# Fitting an antibody to a HypC/HybG/HupF chaperone

How can one binder cover oily side chains while also satisfying acidic groups and exposed backbone? Burying hydrocarbon is generally favorable, but a polar group that loses its water needs a new partner. This site on a bacterial HypC/HybG/HupF family hydrogenase formation chaperone poses both problems.

Target sequence: MCLSVPSKVVEIHAGDAATVETMGVQRQVSLALMPEAVELGDYVLIHVGFAMNKIDEADALESLALYQEMIALMDAPHESN

Starting antibody Fv: VH: EVQLVQSGAEVKKPGSSVKVSCKASGYTKSIYEFHWVRQAPGQSLEWIGYIYPGNGYTDYNQKFKNRATLTVDNPTNTAYMELSSLRSEDTAFYYCVNEKNGVDYWGQGTLVTVSS VL: DIQLTQSPSTLSASVGDRVTITCRASESISDNLFSQLTWFQQKPGKAPKLLMYAASILHSGVPSRFSGSGSGTEFTLTISSLQPDDFATYYCQQEKGNTVSFGQGTKVEVK

Modelled complex:
Amino acid sequence: MCLSVPSKVVEIHAGDAATVETMGVQRQVSLALMPEAVELGDYVLIHVGFAMNKIDEADALESLALYQEMIALMDAPHESN
Amino acid sequence: EVQLVQSGAEVKKPGSSVKVSCKASGYTKSIYEFHWVRQAPGQSLEWIGYIYPGNGYTDYNQKFKNRATLTVDNPTNTAYMELSSLRSEDTAFYYCVNEKNGVDYWGQGTLVTVSS
Amino acid sequence: DIQLTQSPSTLSASVGDRVTITCRASESISDNLFSQLTWFQQKPGKAPKLLMYAASILHSGVPSRFSGSGSGTEFTLTISSLQPDDFATYYCQQEKGNTVSFGQGTKVEVK
Repeated sequence: MCLSVPSKVVEIHAGDAATVETMGVQRQVSLALMPEAVELGDYVLIHVGFAMNKIDEADALESLALYQEMIALMDAPHESN
Repeated sequence: EVQLVQSGAEVKKPGSSVKVSCKASGYTKSIYEFHWVRQAPGQSLEWIGYIYPGNGYTDYNQKFKNRATLTVDNPTNTAYMELSSLRSEDTAFYYCVNEKNGVDYWGQGTLVTVSS
Repeated sequence: DIQLTQSPSTLSASVGDRVTITCRASESISDNLFSQLTWFQQKPGKAPKLLMYAASILHSGVPSRFSGSGSGTEFTLTISSLQPDDFATYYCQQEKGNTVSFGQGTKVEVK
């Protein structure tokens, strides 16, 4: 259904805000909806500018590896099978 | 490997409510959002809404937002969909769907029949 | 909300035929990286099965006779040589933004 890409917390700001990074792109998000405290290096799912929940690092790295593979497949030549 | 097991078929009268459960198993440490989708017999698929299990955040198809309620019991990894004010046109298979890494995992479906 | 329209609604074909199904979106569902368009296969009495995602990436275990293409508002699913197992209903689905919607389905039936 929704293709979710985990984001890494790279800076935490006052007022329940953070900077997250996904594949080199940084953005500001709100932590106001987080059910638990966030630390630097945590992986989170983002929805409409809000961090929603933590994702275990192993799962996050697996998701990011899948995204890299998907991007590589989209750039590859395609033939009829 | 994620597996989704739904509650059994239900027969309901118009004006009543139904609550369908969806238990996720085979999951490791992280659970992504649950979606609910229905399909009337011989008809197209119709999205109802989703829920984020960690914080309980929900969003609904506008058609259902006044009648559908999505919840999750995190200790049991069980999602719930409640539909109120049932009508005969709500007769459908109800599916829960959990997405991880671009792959959709579907429950087996729950038939809800609304008849007088 | 983004509306998805599939054509044809019903398609009669024989084993070995090349089958093409079209999904058209009411507005673009592509971004800078990929299109958020998914294809499902459904047989009677069963839940839909994931066929491909990102418009063209086959799910694990899906035969190579299935292919997808398109971007923006127009997408196609092609079966290069129809097999007996491929008689089913096919749905496209989009998930751009906060909403999810499905096409009305295309039934592929024996001629």

Nothing here is measured in a laboratory: the structures are computed, and each outcome rests on how a prediction model rates the interface. Antibody residues are marked heavy or light and numbered sequentially along each chain. Each variant is built on, and compared with, the best design so far, called the reference.

## 1. Heavy 55, light 34 and 100

Q: What follows from heavy p.Asn55Leu with light p.Phe34Lys/p.Val100Ala?

A: The variant is predicted to bind more weakly and is dropped. In the reference, heavy Asn55 hydrogen-bonds to the backbone of target Leu33 and Met52, light Phe34 lies against target Leu3, Tyr67 and Met74, and light Val100 grazes target Met1. The variant cannot be placed reliably, so we can only infer that leucine forfeits those bonds and lysine suits the oily patch poorly.

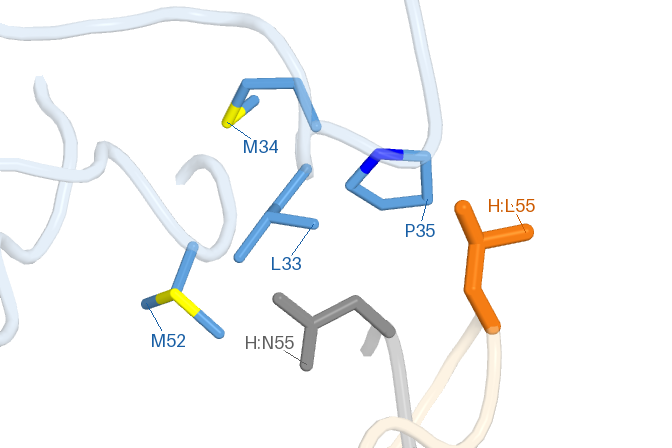
Heavy p.Asn55Leu, with the old side chain gray, the new one orange, and target Leu33, Met34, Pro35 and Met52 blue. Throughout, dashed lines are the polar contacts of just the one model drawn; some don't hold up in repeat predictions, and the text doesn't count them.

## 2. Heavy 52 and 104, light 98

Q: How does heavy p.Tyr52Pro/p.Asp104Tyr fare with light p.Asn98Leu?

A: It is predicted to be strongly deleterious, so the reference stays. Heavy Tyr52 ordinarily covers target His47 and Met52, heavy Asp104 hydrogen-bonds to the backbone of target Met1, and light Asn98 skims target His47 and Val48. No trustworthy complex emerges, but losing the ring or the bond is a plausible cause.

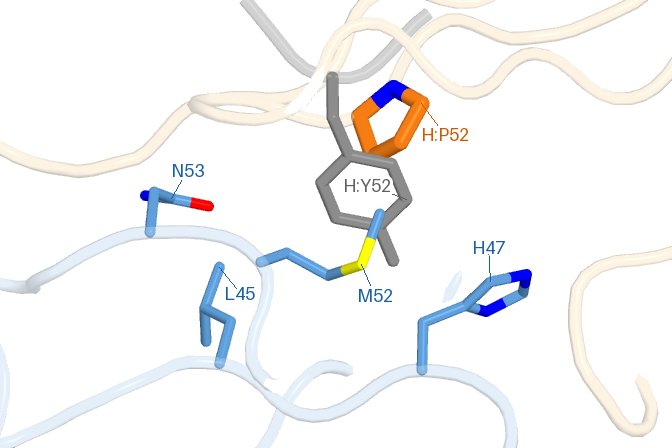
Heavy p.Tyr52Pro, overlaid on the reference pose, with target Leu45, His47, Met52 and Asn53.

## 3. Heavy 57 and 101, light 33

Q: What about heavy p.Tyr57Val/p.Asn101Phe with light p.Leu33Ile?

A: The combination is predicted to be neutral and is not kept. Heavy Val57 retains target Leu33 and Met52 but misses His47. Heavy Phe101 gives up a hydrogen bond to target Ser63 while adding contact with Asp59, and light Ile33 reaches target Tyr67. Gains and losses may cancel.

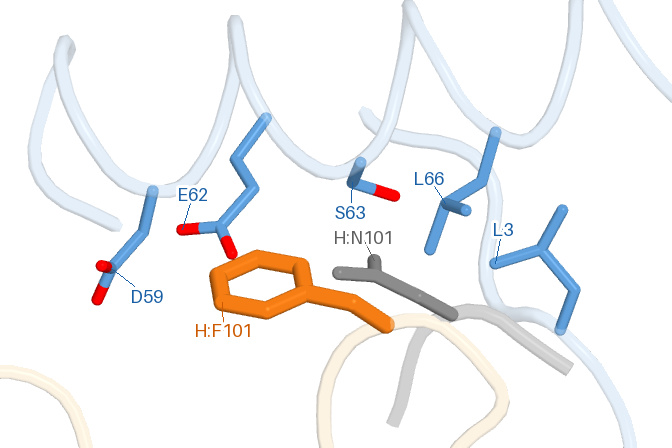
Heavy p.Asn101Phe beside target Asp59, Glu62, Ser63 and Leu66.

## 4. Heavy 100, light 30 and 95

Q: What is the effect of heavy p.Lys100Ile with light p.Ser30Tyr/p.Glu95Asp?

A: It is predicted to be harmless, leaving the reference in place. The salt bridge from heavy Lys100 to target Asp59 disappears, so it seems dispensable here. Light Asp95, though shorter than glutamate, preserves the hydrogen bond to the backbone of target Cys2. Light position 30 makes no lasting contact either way.

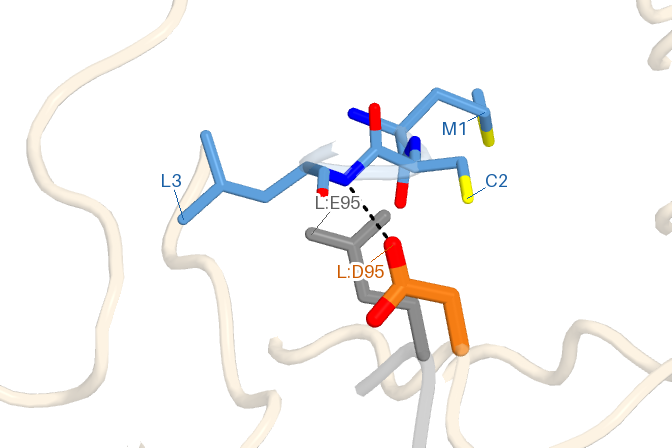
Light p.Glu95Asp with target Met1, Cys2 and Leu3.

## 5. Light 54

Q: What does light p.Ala54Ser do alone?

A: It ties by the score and is set aside. Alanine brushes target Met70 and Met74, while serine brushes Leu3 and Met70. Such a loose fit probably leaves room for the hydroxyl.

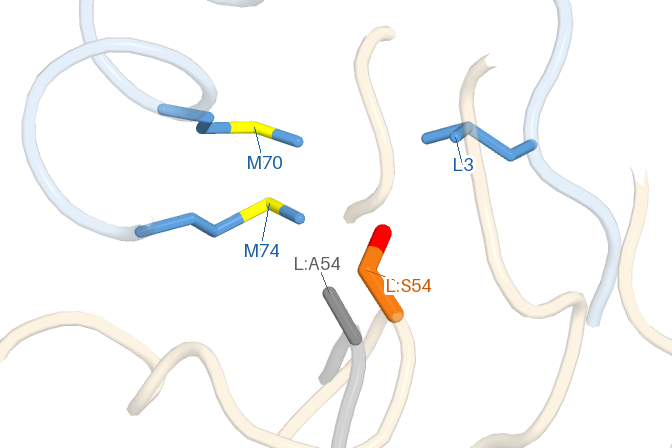
Light p.Ala54Ser near target Leu3, Met70 and Met74.

## 6. Heavy 30, light 34 and 100

Q: Where does heavy p.Ser30Gly with light p.Phe34Ile/p.Val100Ile lead?

A: Predicted binding hardly changes, and the reference stands. Heavy Gly30 loses serine's hydrogen bonds to target Asp56 and Asp59, while light Ile100 rests more fully on target Met1. Light Ile34 still covers target Tyr67 and Met74, suggesting that this patch accepts a nonaromatic hydrophobe.

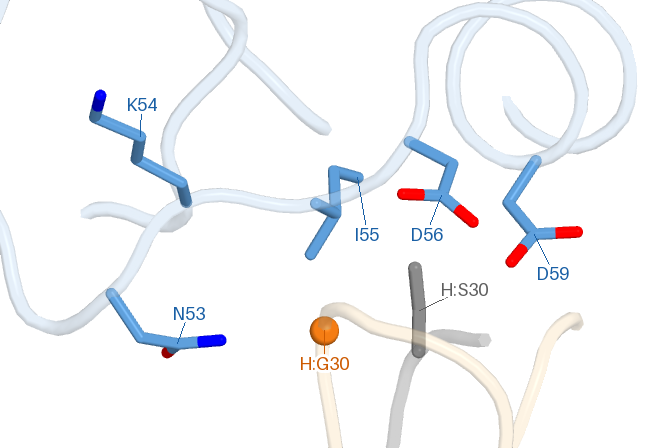
Heavy p.Ser30Gly alongside target Lys54, Ile55, Asp56 and Asp59.

## 7. Heavy 57, light 53

Q: How does heavy p.Tyr57Met with light p.Tyr53Gln compare?

A: The pair is predicted to be neutral and is not adopted. Heavy Met57 keeps target Met52 but releases Leu33 and His47, while light Gln53 meets target Met70 as tyrosine does. Neither ring appears essential.

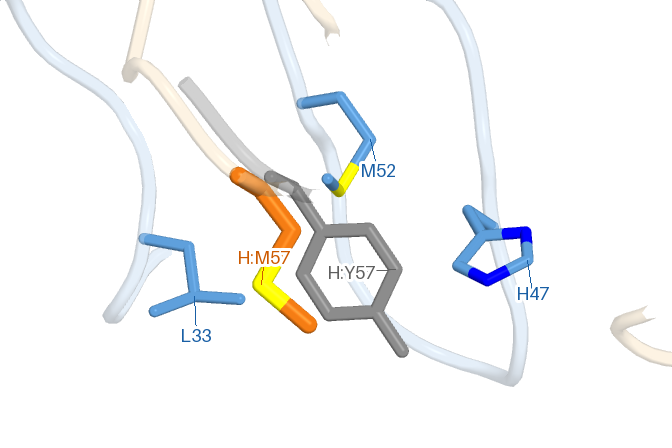
Heavy p.Tyr57Met facing target Leu33, His47 and Met52.

## 8. Heavy 57, light 98

Q: What if heavy p.Tyr57Val accompanies light p.Asn98Tyr?

A: The variant is level with the reference by the score and goes no further. Heavy Val57 holds only target Met52, while light Tyr98 turns a glancing contact with target His47 and Val48 into packing. One ring may compensate for the other.

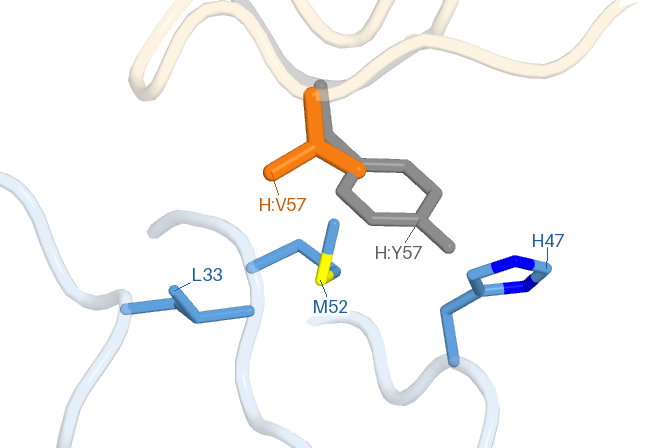
Heavy p.Tyr57Val with target Leu33, His47 and Met52.

## 9. Heavy 101, light 32

Q: What comes of heavy p.Asn101Phe with light p.Asn32Phe?

A: This variant is predicted to bind more tightly and becomes the reference. Light Phe32 reaches target Val25, whereas asparagine has no stable partner. Heavy Phe101 lies against target Asp59 and Ser63, without the former hydrogen bond. Since heavy Phe101 also appears in neutral variant 3, the new hydrophobic contact of light Phe32 is a tempting explanation, but neither mutation is tested alone.

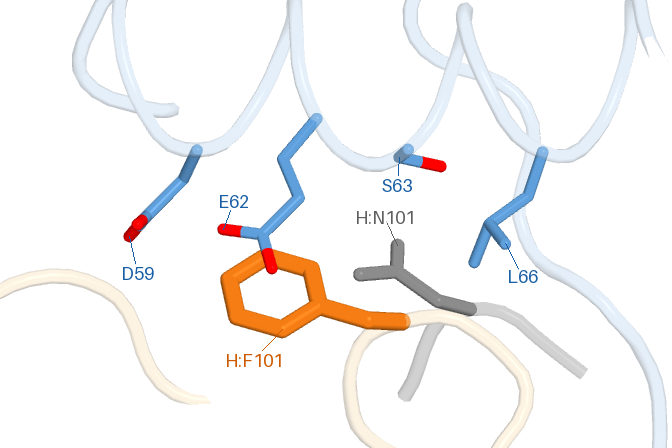
Heavy p.Asn101Phe near target Asp59, Glu62, Ser63 and Leu66.

## 10. Heavy 31 and 52, light 98

Q: What about heavy p.Ile31Tyr/p.Tyr52Phe with light p.Asn98Gly?

A: The set is predicted to be beneficial, and all three mutations carry forward. Heavy Ile31 has no persistent contact, but tyrosine fits against target Asn53, Ile55, Asp56 and Asp59, hydrogen-bonding to Asp59 and the Asp56 backbone. A ring with a polar tip seems well suited to this mixed surface. Heavy Phe52 adds target Leu45, and light Gly98 gives up the reference's hydrogen bond to target His47. The credit cannot be divided among them.

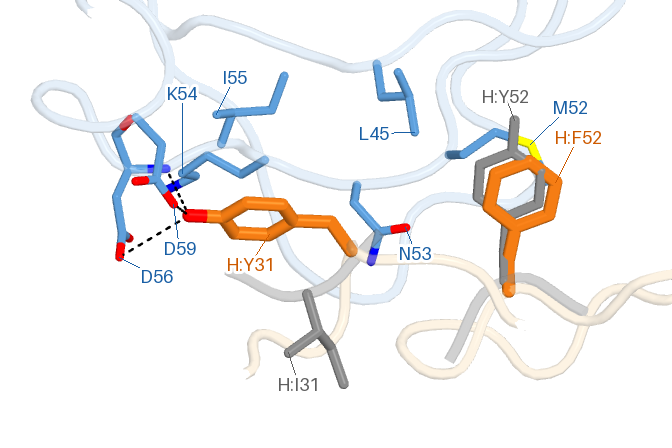
Heavy p.Ile31Tyr/p.Tyr52Phe among target Leu45, Met52, Asn53, Ile55, Asp56 and Asp59.

## 11. Light 93 and 100

Q: How does light p.Gln93Met/p.Val100Asp fare?

A: It is far inferior by the score and is discarded. Light Gln93 touches target Met1 and hydrogen-bonds to its backbone, whereas light Met93 does neither. Heavy Asp104 loses its hold on Met1 too. Light Asp100 makes no lasting contact, and its charge may be unwelcome where valine borders the target's methionine.

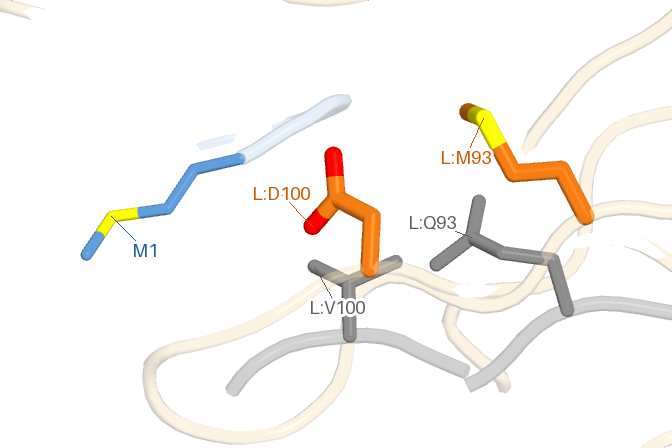
Light p.Gln93Met/p.Val100Asp around target Met1.

## 12. Heavy 57, light 34 and 38

Q: What follows from heavy p.Tyr57Lys with light p.Phe34Gln/p.Thr38Ile?

A: Together they are predicted to be very harmful, so the reference remains. Light Gln34 abandons target Tyr67 and Met70. Light Ile38 touches target Met1 but lacks threonine's hydroxyl for bonding to its backbone. Heavy Lys57 retains target Leu33 and Met52, making the light mutations the likelier causes.

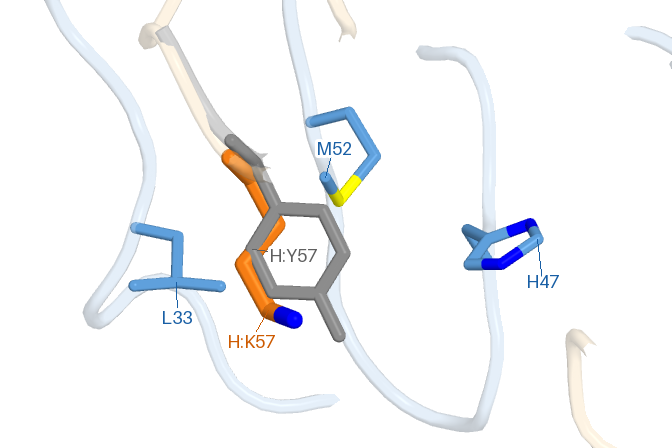
Heavy p.Tyr57Lys beside target Leu33, His47 and Met52.

## 13. Heavy 29, light 33

Q: What happens with heavy p.Lys29Thr and light p.Leu33Asp?

A: They are predicted to be harmless but are not retained. Heavy position 29 loses its salt bridge to target Asp56, and light position 33 leaves target Met23. These contacts may contribute little, or small rearrangements around heavy Tyr31 and Tyr32 may offset their loss.

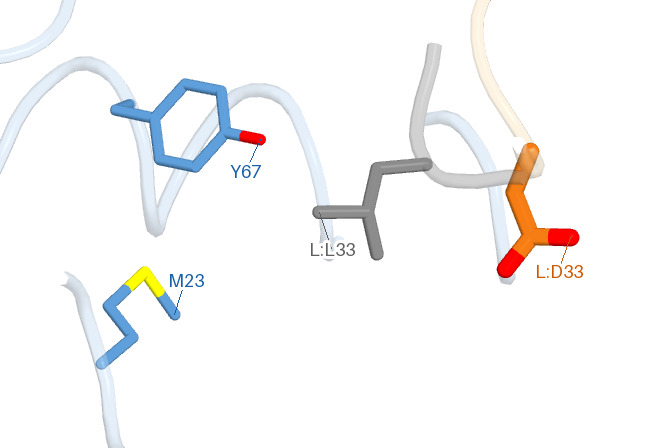
Light p.Leu33Asp with target Met23 and Tyr67.

## 14. Light 35

Q: What does light p.Ser35Asp do alone?

A: It is predicted to be helpful and joins the reference. Neither serine nor aspartate touches the target consistently, so direct contacts do not explain the gain. Elsewhere, light Phe34 picks up target Val5 and heavy Tyr27 settles against target Asp59, perhaps through a change in loop shape.

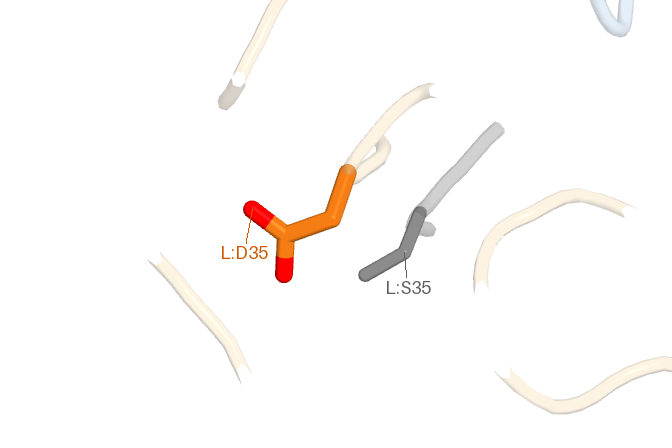
Light p.Ser35Asp, with no target residue near enough to draw.

## 15. Heavy 57

Q: How does heavy p.Tyr57Phe compare?

A: The prediction is neutral, and tyrosine stays. Both rings rest on target Leu33 and Met52, so the hydroxyl apparently adds little.

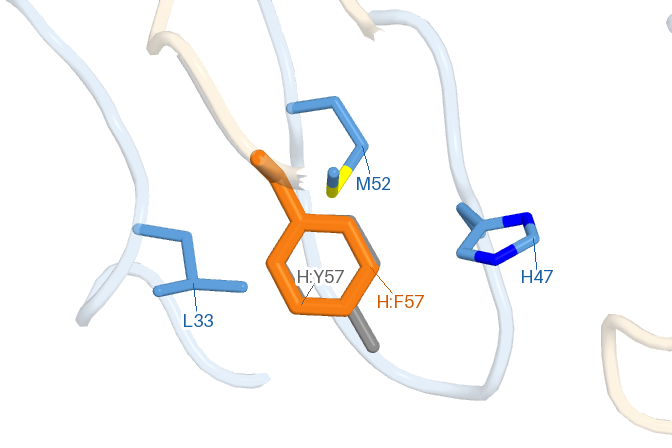
Heavy p.Tyr57Phe near target Leu33, His47 and Met52.

## 16. Heavy 99, light 33

Q: What comes of heavy p.Glu99Pro with light p.Leu33Phe?

A: Weaker binding is predicted, and the variant is dropped. Heavy Pro99 contacts target Met1 and Cys2 but cannot reproduce glutamate's hydrogen bond to the Cys2 backbone. Light Phe33 keeps target Met23. The binder also shifts on the target, possibly because proline constrains its loop.

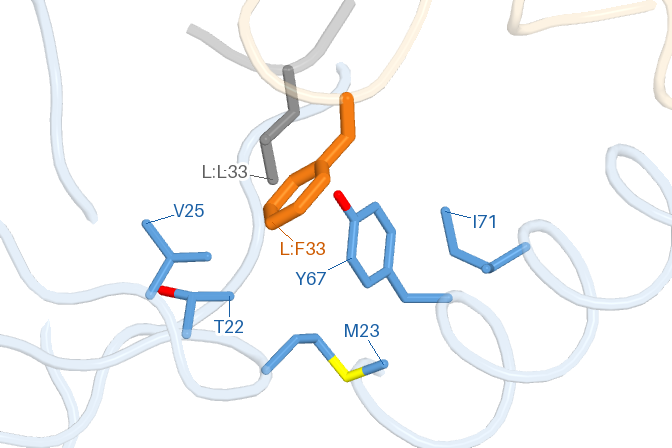
Light p.Leu33Phe among target Thr22, Met23, Val25, Tyr67 and Ile71.

## 17. Heavy 31

Q: What is the effect of heavy p.Tyr31Arg?

A: It is predicted to be deleterious, so tyrosine remains. Arginine might seem a natural partner for target Asp56 and Asp59, yet it makes only a backbone hydrogen bond to target Asn53. Tyrosine's packing and its bonds to both aspartates vanish, suggesting that fit matters more here than opposite charge.

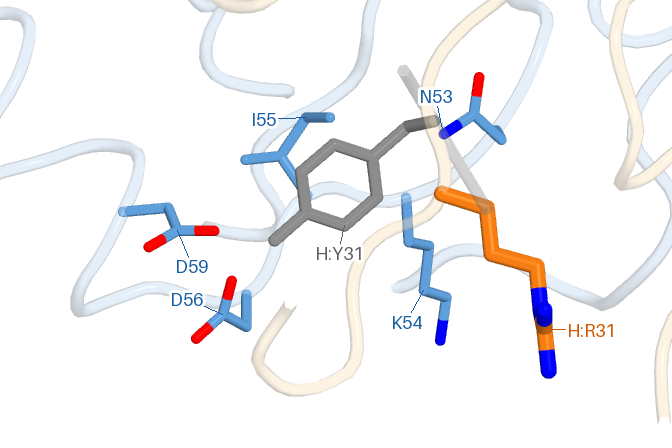
Heavy p.Tyr31Arg alongside target Asn53, Ile55, Asp56 and Asp59.

## The resulting design

The best design is variant 14, far superior to the start by the score and with a confidently modelled interface. It carries heavy p.Ile31Tyr/p.Tyr52Phe/p.Asn101Phe and light p.Asn32Phe/p.Ser35Asp/p.Asn98Gly.

Final sequence: VH: EVQLVQSGAEVKKPGSSVKVSCKASGYTKSYYEFHWVRQAPGQSLEWIGYIFPGNGYTDYNQKFKNRATLTVDNPTNTAYMELSSLRSEDTAFYYCVNEKFGVDYWGQGTLVTVSS VL: DIQLTQSPSTLSASVGDRVTITCRASESISDFLFDQLTWFQQKPGKAPKLLMYAASILHSGVPSRFSGSGSGTEFTLTISSLQPDDFATYYCQQEKGGTVSFGQGTKVEVK

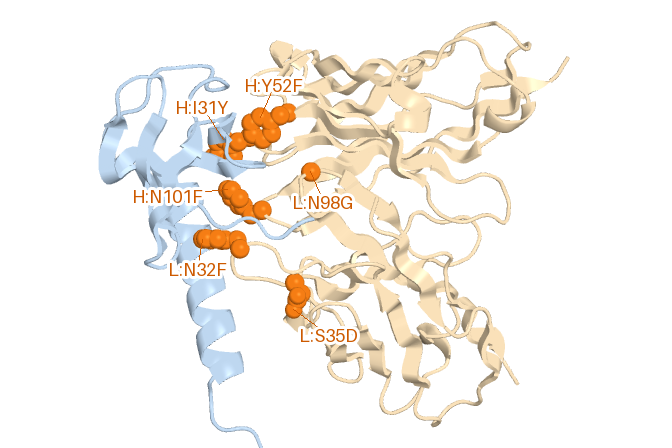
The final complex, with the target pale blue, the binder pale orange and side chains that differ from the start as orange spheres.

## What this target wants

The predictions favor polar partners for the backbone of target Met1 and Cys2, supplied by heavy Glu99 and Asp104 and light Thr38 and Gln93. Every variant replacing one of these fares worse, although each also carries other mutations.

Around that anchor, they favor rings and hydrophobes. Heavy Tyr31, which both packs and hydrogen-bonds near target Asp56 and Asp59, has the clearest support. Heavy Phe52 and Phe101 and light Phe32 arrive in beneficial combinations, and light position 34 appears to need a hydrophobe against target Tyr67. Light Asp35 is favored without direct contact, while heavy position 57 and the lysine salt bridges look negotiable.

The modelled results argue against arginine at heavy 31 and, less directly, against polar residues at light 34, proline at heavy 52 or 99, and side chains that remove the hydrogen bonds to target Met1.